The target was a DNA-binding helix-turn-helix protein from Providencia, possibly a single domain of it.

Target sequence: MNNNHTISEIIGHKIKFIRERKKLPLQEVADAVGIDEMQQIRYEKGQSRIPIDKLKQYADYFGINMVTFFIFTEVEKKKIREHVKKTEKFIS

Starting antibody Fv, heavy and light variable domains: VH: QVKLVESGGGVVQPGRSLRLSCEASGFTFNNSAMHWVRQAPGKGLEWVAVIFLLSGKTYYADSVKGRFTISRDNSKNTVFMQMDSLRAEDTAVYYCHRTSPFLAEPLDYWGQGTLVTVSS VL: DIQMTQSPSTLSASVGDRVTITCRASQFISIYLAWYQQKPGKAPKLLIYKASNLQSGVPSRFSGSGSETHFTLTISSLQPDDVATYYCQEYRYRPSTFGQGTKVEIK

A model of the two together, with the target as the first chain:
Amino acid sequence: MNNNHTISEIIGHKIKFIRERKKLPLQEVADAVGIDEMQQIRYEKGQSRIPIDKLKQYADYFGINMVTFFIFTEVEKKKIREHVKKTEKFIS
Amino acid sequence: QVKLVESGGGVVQPGRSLRLSCEASGFTFNNSAMHWVRQAPGKGLEWVAVIFLLSGKTYYADSVKGRFTISRDNSKNTVFMQMDSLRAEDTAVYYCHRTSPFLAEPLDYWGQGTLVTVSS
Amino acid sequence: DIQMTQSPSTLSASVGDRVTITCRASQFISIYLAWYQQKPGKAPKLLIYKASNLQSGVPSRFSGSGSETHFTLTISSLQPDDVATYYCQEYRYRPSTFGQGTKVEIK
């Protein structure tokens, strides 16, 4: 069973995007927030949930406000709405 | 104004210990990495250790692993290096070096250096 | 265990000459290479980061190129102020590694 979550995936992709814009290696970002490189990969792919404290560390590290991770584009909002509908249909 | 000041250098016999300090001012201490870089007299630069100030994660050069310990006190804007079991080959000027490879332009701040001499 | 090999060890050239220093990594480091300048009695100064990006305040006669394992620092027209020792550093891995240095002199 896939344990990924749409919001986790979106936030993970935002972290990856910022890292790639800054042209930073995975290990550099992982070290800054105190995790190993495999866990960094899992976060970026949305394969693990990011604890709130860790998300704060990413924000501090990148020099951005933590709420920035929750400013979703219209495409991302659409993905969230679609995921919610699938979840409701699945449990019915 | 960013400033780094090393202290704690001196002359010691082999097998003894020293503790170096690097006090920082003029920036937020919690979002960068602090390195120790040493230079033996007349020789090149040698990377020694790093601490990531946000996470506390550390790495060491093989030449000092198990003998040197880097640490921080973020409330005092200070990085330390405890140097145990000192050897003659540890004789060098020790620089603290602040860098942040995460910025579009990395930070590049160095202290003035502190001399450690290990001799009988 | 990454090794960084600089060449030449010493370079002597005239004012106005084009100077090239090379740095070779023993394994792939992508673009995560920096060049530093150090004058006697001073701390090092960053010139180039991410292989080719010029640090703010560094004269435009300095440039860097390369990727993967082979890198160069070029001074297009050597000036008296450029007499110094130059170091490459990989920062892809930990431990990080400096090259042995290249001393640049004027004839």

The site ran from Lys23 to Asp36, covering an acidic helix and its flanking loops, and took in Gln57, Asp60 and Tyr61 on another helix. Numbering is sequential along each chain rather than by an antibody scheme. Nothing was measured in the lab: structures and effects on binding were all computed. Each variant was compared with its parent, the best design up to that point.

## Variant 1

Under heavy L54G and S55D with light Y32E, predicted binding was far worse, and no reliable pose emerged. In the parent, heavy Leu54 lay against target Gln57, Asp60 and Tyr61, heavy Ser55 hydrogen-bonded to the Asp31 backbone, and light Tyr32 covered Lys23 to Pro25. Losing two large side chains while adding acids near an acidic site may have caused the drop.

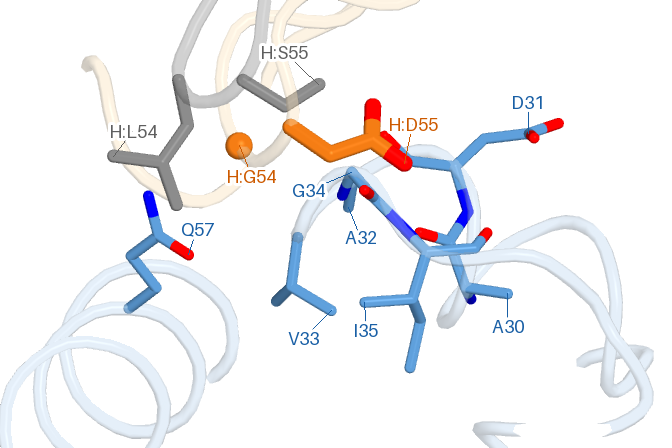
Heavy S55D and L54G on the parent's pose near target Asp31, Val33 and Gln57, with old side chains gray, new ones orange and target residues blue. Here and below, any dashes link polar atoms that lie close in one sampled model; the text counts only contacts that most of the models share.

## Variant 2

Against the target, heavy P101T with light K50R and R94Y made for a far worse predicted binder, with no dependable pose. Heavy Pro101 had touched target Glu28, and light Lys50 had hydrogen-bonded to the Lys22 backbone. Light Arg94 had formed salt bridges with Glu28 and Asp31, which tyrosine cannot do, making it a plausible but unisolated cause.

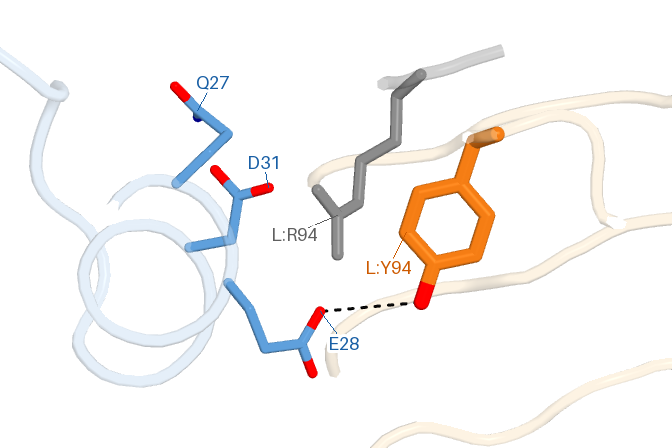
Light R94Y beside target Gln27, Glu28 and Asp31.

## Variant 3

Binding with heavy L54F and light R92G was predicted to worsen, and the pose was uncertain. A rigid ring may have fitted less well than heavy Leu54 against target Gln57, Asp60 and Tyr61. Light Arg92 had only grazed Pro25, Gln27 and Glu37, but its removal cost a positive charge near acidic residues.

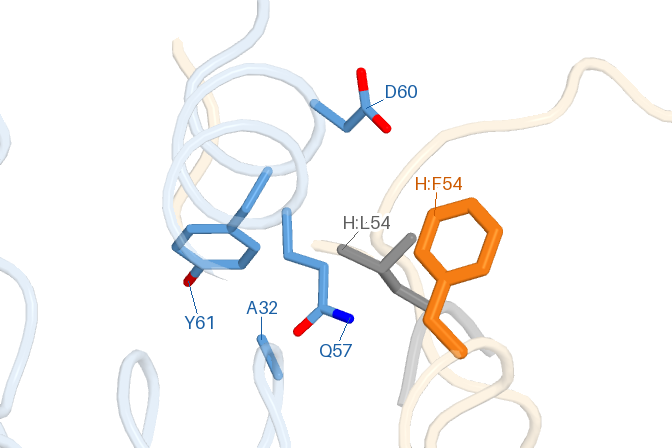
Heavy L54F among target Ala32, Gln57, Asp60 and Tyr61.

## Variant 4

Computed binding strength for the heavy F102R variant seemed about level with the parent's. In CDR-H3, Phe102 had rested against target Leu24, Glu28 and Tyr61, with a backbone hydrogen bond to Lys22. Arginine held no stable contact, and light Tyr32 lost its bond to the Lys23 backbone. These losses left the neutral result unexplained, and the starting design remained the parent.

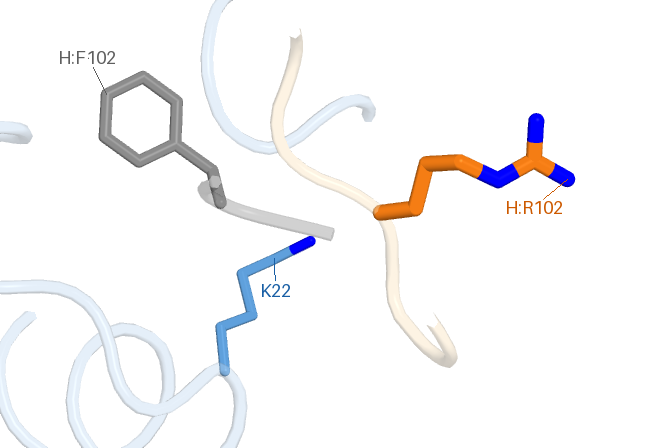
Heavy F102R near target Lys22, with the parent laid onto the new pose.

## Variant 5

Light I31S tended to improve predicted binding, and this variant became the parent. In CDR-L1, Ile31 had leaned on target Lys23, whereas serine made no lasting contact. Heavy Phe102 gained a contact with Pro25, so the smaller side chain may have let the neighbouring loops settle more snugly.

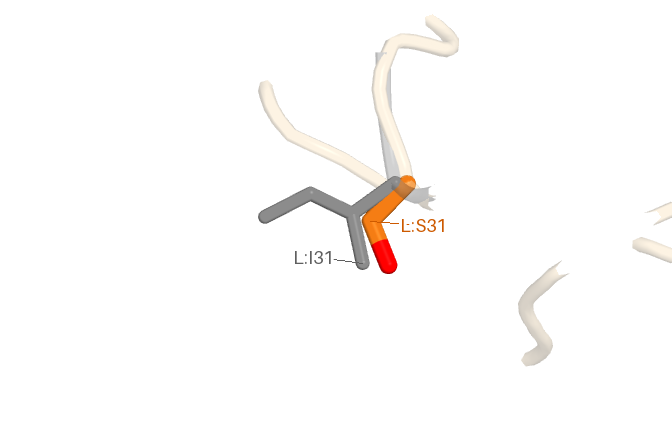
Light I31S, with the parent laid onto the new pose and no target residue close enough to draw.

## Variant 6

Heavy S55E counted as a loss for predicted binding. In CDR-H2, Ser55 had touched target Val33 and hydrogen-bonded to the backbone of Asp31 and Ala32. Glutamate traded those bonds for one to Gln57 and also reached Gly34. A long, negative side chain probably suited this spot beside backbone carbonyls poorly.

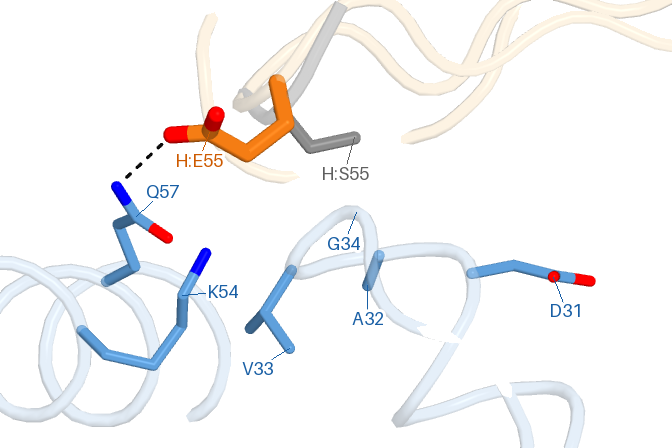
Heavy S55E with target Asp31 to Gly34, Lys54 and Gln57.

## Variant 7

Under heavy S55A and light Y93R, predicted binding was better, and both were carried forward. Alanine kept the contact with target Val33 without serine's hydrogen bonds, suggesting that small size mattered more here than a hydroxyl. Neither residue at light 93 held a stable contact, though arginine may have added attraction to the acidic site. The credit could not be divided.

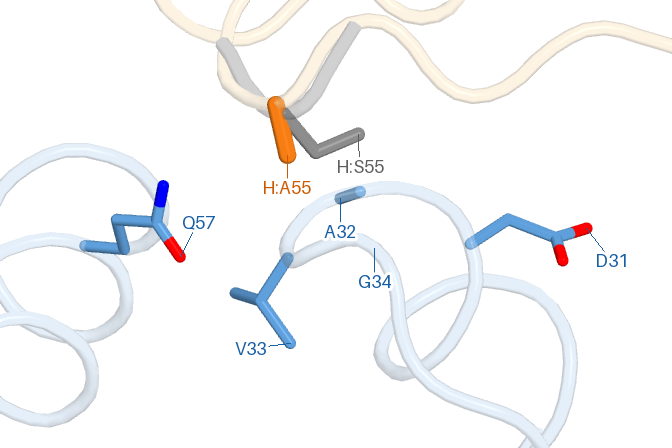
Heavy S55A with target Asp31 to Gly34 and Gln57.

## Variant 8

Heavy F52L, A55D and Y59F together made for a far worse predicted binder that could not be placed reliably. In the parent, Phe52 covered target Asp31 and Ala32, Ala55 met Val33, and Tyr59 hydrogen-bonded to Gln27 and Asp31. The replacements removed a ring and a bonding hydroxyl and put an acid close to Asp31, any of which could have hurt.

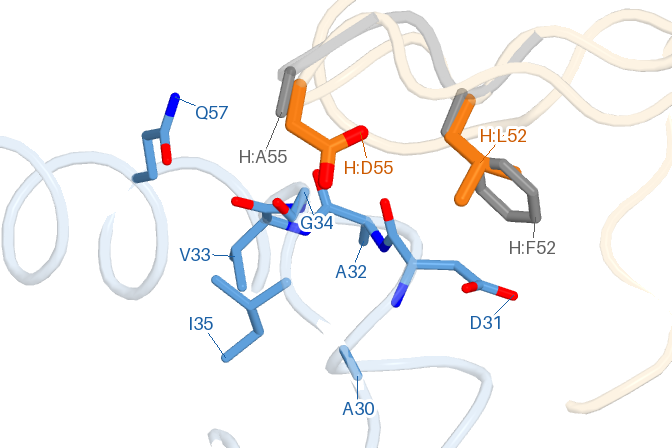
Heavy F52L and A55D on the parent's pose, beside target Ala30 to Ile35 and Gln57.

## Variant 9

Binding with heavy A104R was predicted to hold. Neither alanine nor arginine at this CDR-H3 position engaged the target consistently, and extra positive charge alone appeared to offer little here. The parent was kept.

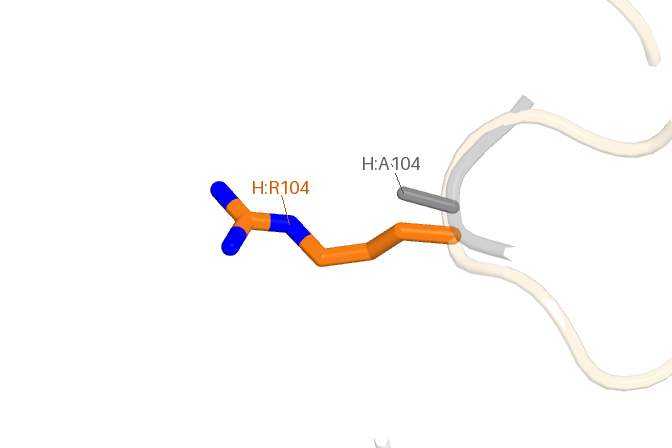
Heavy A104R, with no target residue close enough to draw.

## Variant 10

For the variant with heavy S100A and A104R and light Y32S, computed binding strength seemed higher than the parent's, and all three were carried forward. Light Tyr32 had touched target Pro25, serine lost that contact, and neither heavy position engaged the target before or after. The contacts did not explain the gain. Since A104R alone had been neutral, it presumably came from the other replacements or the combination.

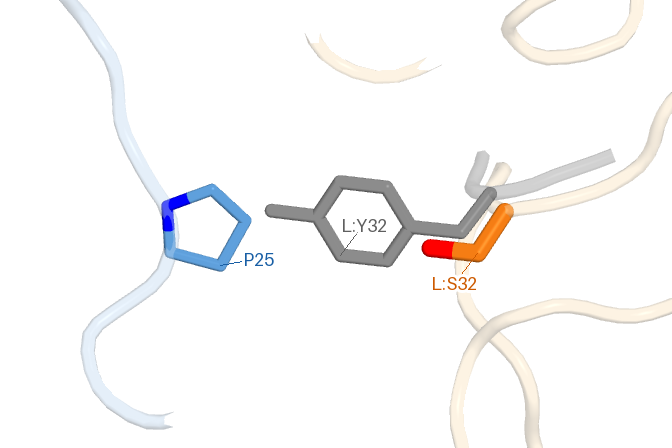
Light Y32S near target Pro25.

## Variant 11

Heavy K57N with light R94I tended to worsen predicted binding greatly, leaving no trustworthy pose. Heavy Lys57 had formed a salt bridge with target Asp31, touched Gly34 and hydrogen-bonded to the Ile35 backbone. Light Arg94 had paired with Glu28 and Asp31. Shorter, neutral side chains could not supply these salt bridges, the likely reason for the drop.

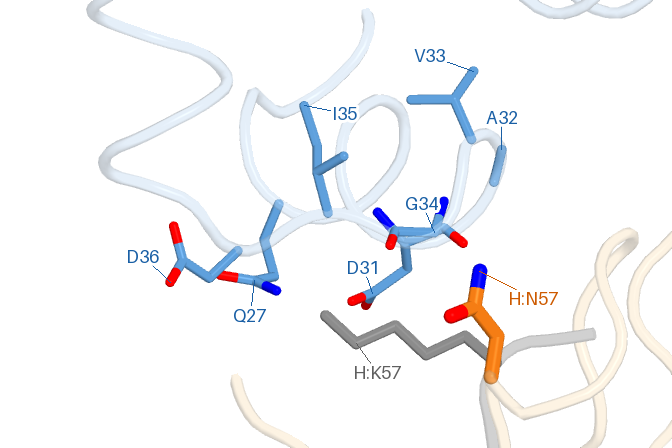
Heavy K57N on the parent's pose, near target Gln27 and Asp31 to Asp36.

## Variant 12

Heavy F29S and F102I with light N53S amounted to a setback for predicted binding. Heavy Phe102 had spanned target Leu24, Pro25 and Glu28, while isoleucine met Leu24 and Tyr61. The other two positions had no stable target contact in either form. Heavy Leu54 also lost Gln57, and heavy Lys57 stopped packing against Asp31, suggesting a looser fit in CDR-H2.

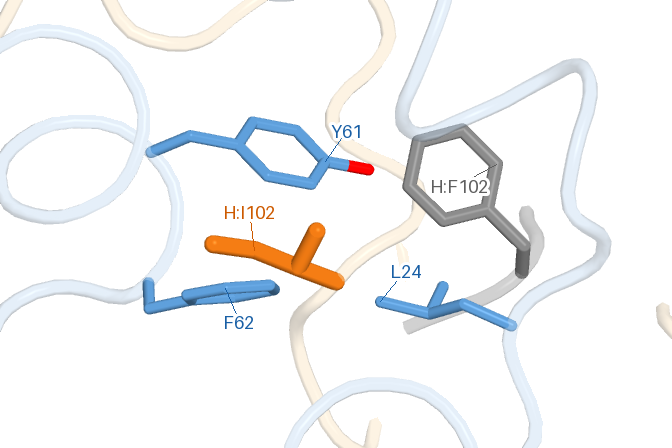
Heavy F102I near target Leu24, Tyr61 and Phe62, with the parent laid onto the new pose.

## Variant 13

Under heavy F102I alone, predicted binding was worse. Isoleucine kept target Leu24 and reached Lys22, Tyr61 and Phe62, but gave up Pro25 and Glu28. Heavy Asn31 gained a hydrogen bond to the Tyr61 backbone, and heavy Pro101 touched Glu28. The new contacts did not compensate, perhaps because a branched side chain fitted this patch less well than the flat ring.

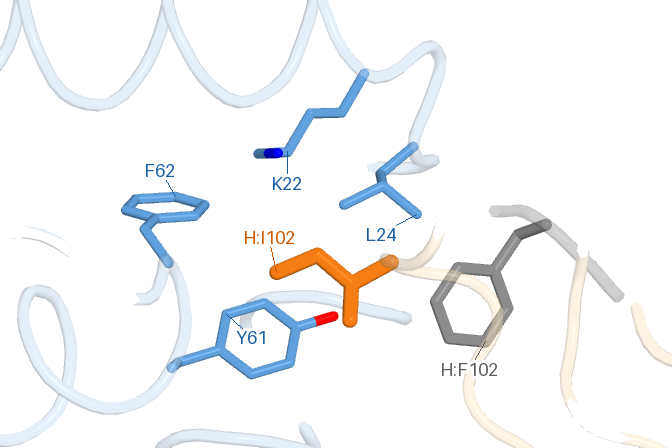
Heavy F102I with target Lys22, Leu24, Tyr61 and Phe62, the parent laid onto the new pose.

## Variant 14

Heavy F29S with F102I made for a worse predicted binder. Ile102 only brushed target Leu24 and Tyr61, losing the ring's hold on Pro25 and Glu28, while position 29 still made no stable contact. Heavy Asn31 and Pro101 both reached Tyr61, without rescuing the result. The decline also seen in variant 12 therefore did not require light N53S.

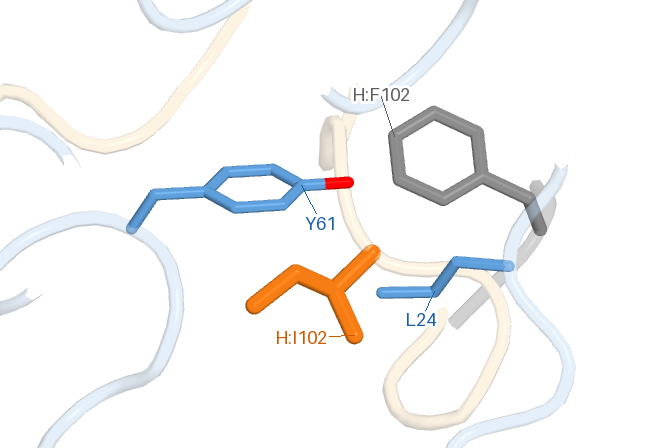
Heavy F102I near target Leu24 and Tyr61, with the parent laid onto the new pose.

## Variant 15

Binding with light S30D was predicted to stay about the same, and the parent was kept. Neither residue at this CDR-L1 position held a target contact, so the acid was probably too distant to matter.

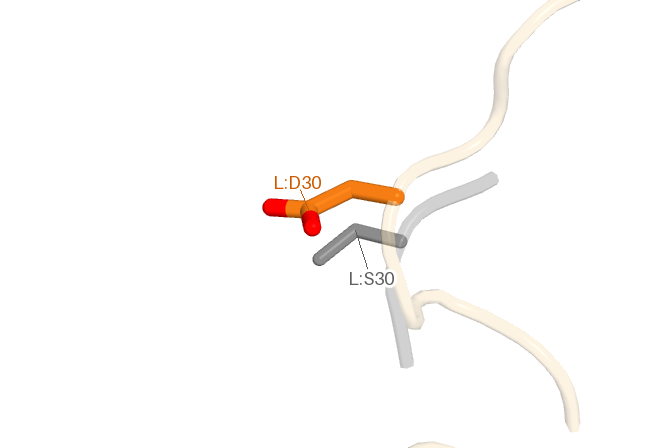
Light S30D, with no target residue close enough to draw.

## Variant 16

Computed binding strength for the heavy A55N and F102Y variant seemed far lower than the parent's. Tyr102 kept the ring's contacts with target Leu24, Pro25 and Glu28. Asn55 exchanged Val33 for Gly34 and hydrogen-bonded to the backbone of Asp31 and Ala32, while heavy Leu54 lost Tyr61 and heavy Lys57 lost Gly34. The larger residue at 55 may have displaced CDR-H2, though tyrosine's hydroxyl could also have contributed.

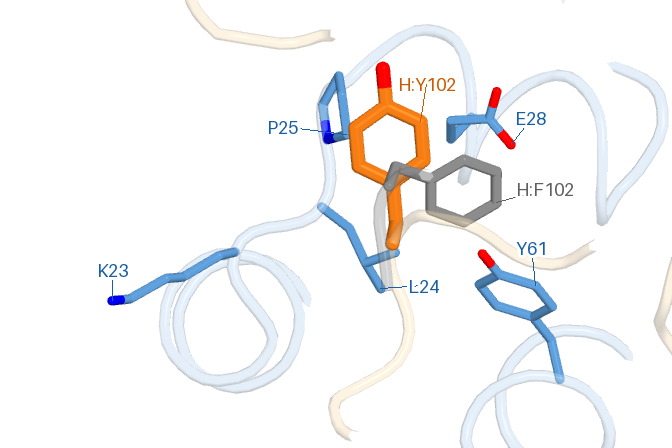
Heavy F102Y with target Lys23, Leu24, Pro25, Glu28 and Tyr61.

## Variant 17

Heavy F29S alone tended to worsen predicted binding. Neither side chain held a target contact, although heavy Asn31 gained a hydrogen bond to the target's Tyr61 backbone. Phenylalanine here commonly anchors CDR-H1 in the antibody core, so serine may have left the loop less well supported.

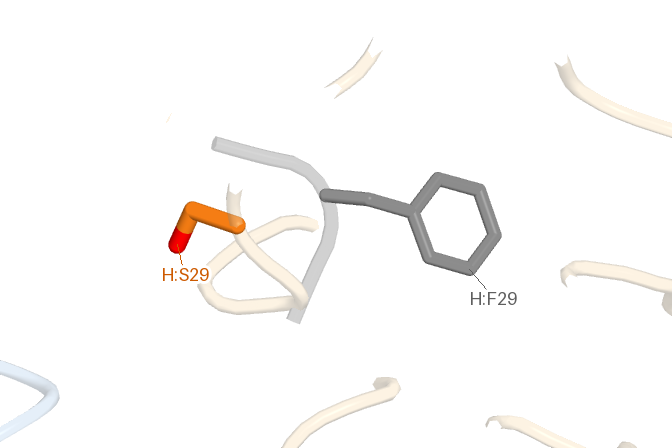
Heavy F29S, with no target residue close enough to draw.

## Variant 18

Heavy F102S with L103V counted as a large loss for predicted binding. Phe102 had covered target Leu24, Pro25 and Glu28, and Leu103 had skimmed Leu24, but neither smaller residue kept a contact. The pose shifted, and light Arg94 lost its salt bridge to Glu28. Removing this much nonpolar bulk from CDR-H3 probably unseated the antibody.

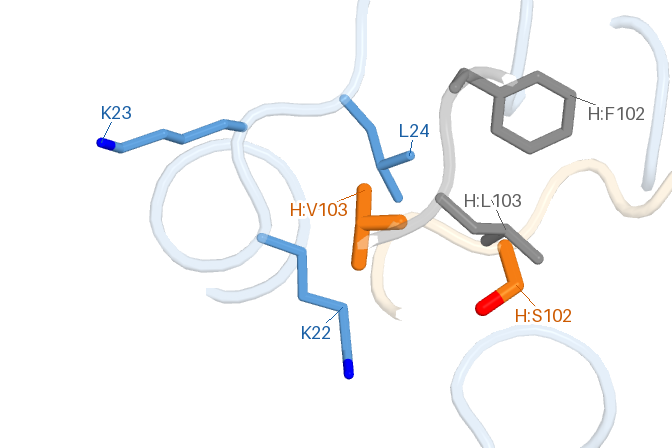
Heavy F102S and L103V near target Lys22 to Leu24, with the parent laid onto the new pose.

## The resulting design

Variant 10 was the best overall, with a confidently modelled interface and predicted binding far better than at the start. It carried heavy S55A, S100A and A104R and light I31S, Y32S and Y93R.

Final sequence: VH: QVKLVESGGGVVQPGRSLRLSCEASGFTFNNSAMHWVRQAPGKGLEWVAVIFLLAGKTYYADSVKGRFTISRDNSKNTVFMQMDSLRAEDTAVYYCHRTAPFLREPLDYWGQGTLVTVSS VL: DIQMTQSPSTLSASVGDRVTITCRASQFISSSLAWYQQKPGKAPKLLIYKASNLQSGVPSRFSGSGSETHFTLTISSLQPDDVATYYCQEYRRRPSTFGQGTKVEIK

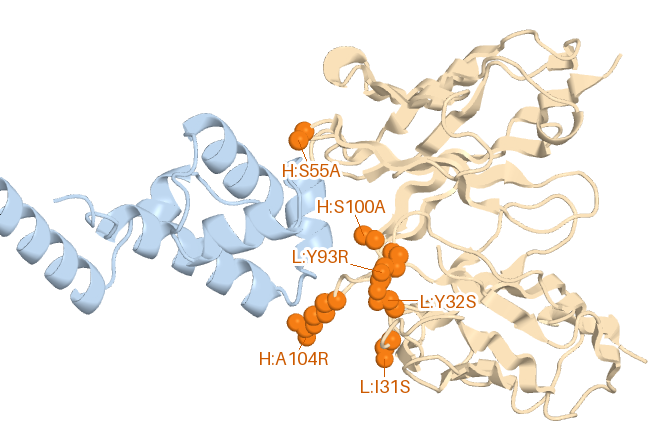
The whole final complex, with the target pale blue, the binder pale orange and side chains that differ from the start as orange spheres.

## What the target wanted

The predictions favored long, positive side chains facing the acidic helix: heavy Lys57 at target Asp31, and light Arg94 at Glu28 and Asp31. Heavy Phe52 and Tyr59 surrounded the same aspartate, and heavy Leu54 lay against Gln57, Asp60 and Tyr61. Every variant altering these positions fared worse, although none tested one alone. Heavy Asn31 added a hydrogen bond to the Asp60 backbone.

At heavy 102, the predictions favored keeping phenylalanine over target Leu24, Pro25 and Glu28. Isoleucine was worse, while arginine was tolerated in the starting design. Heavy 55, beside target Val33, did best with a small residue, alanine or serine. Light 31 did better as serine, and serine at light 32 was part of another gain.

The replacements to avoid, on these predictions, were acidic or larger residues at heavy 55, removal of the salt-bridging charges, joint shrinking of heavy 102 and 103, and serine in place of heavy Phe29, which mattered despite having no stable contact with the target.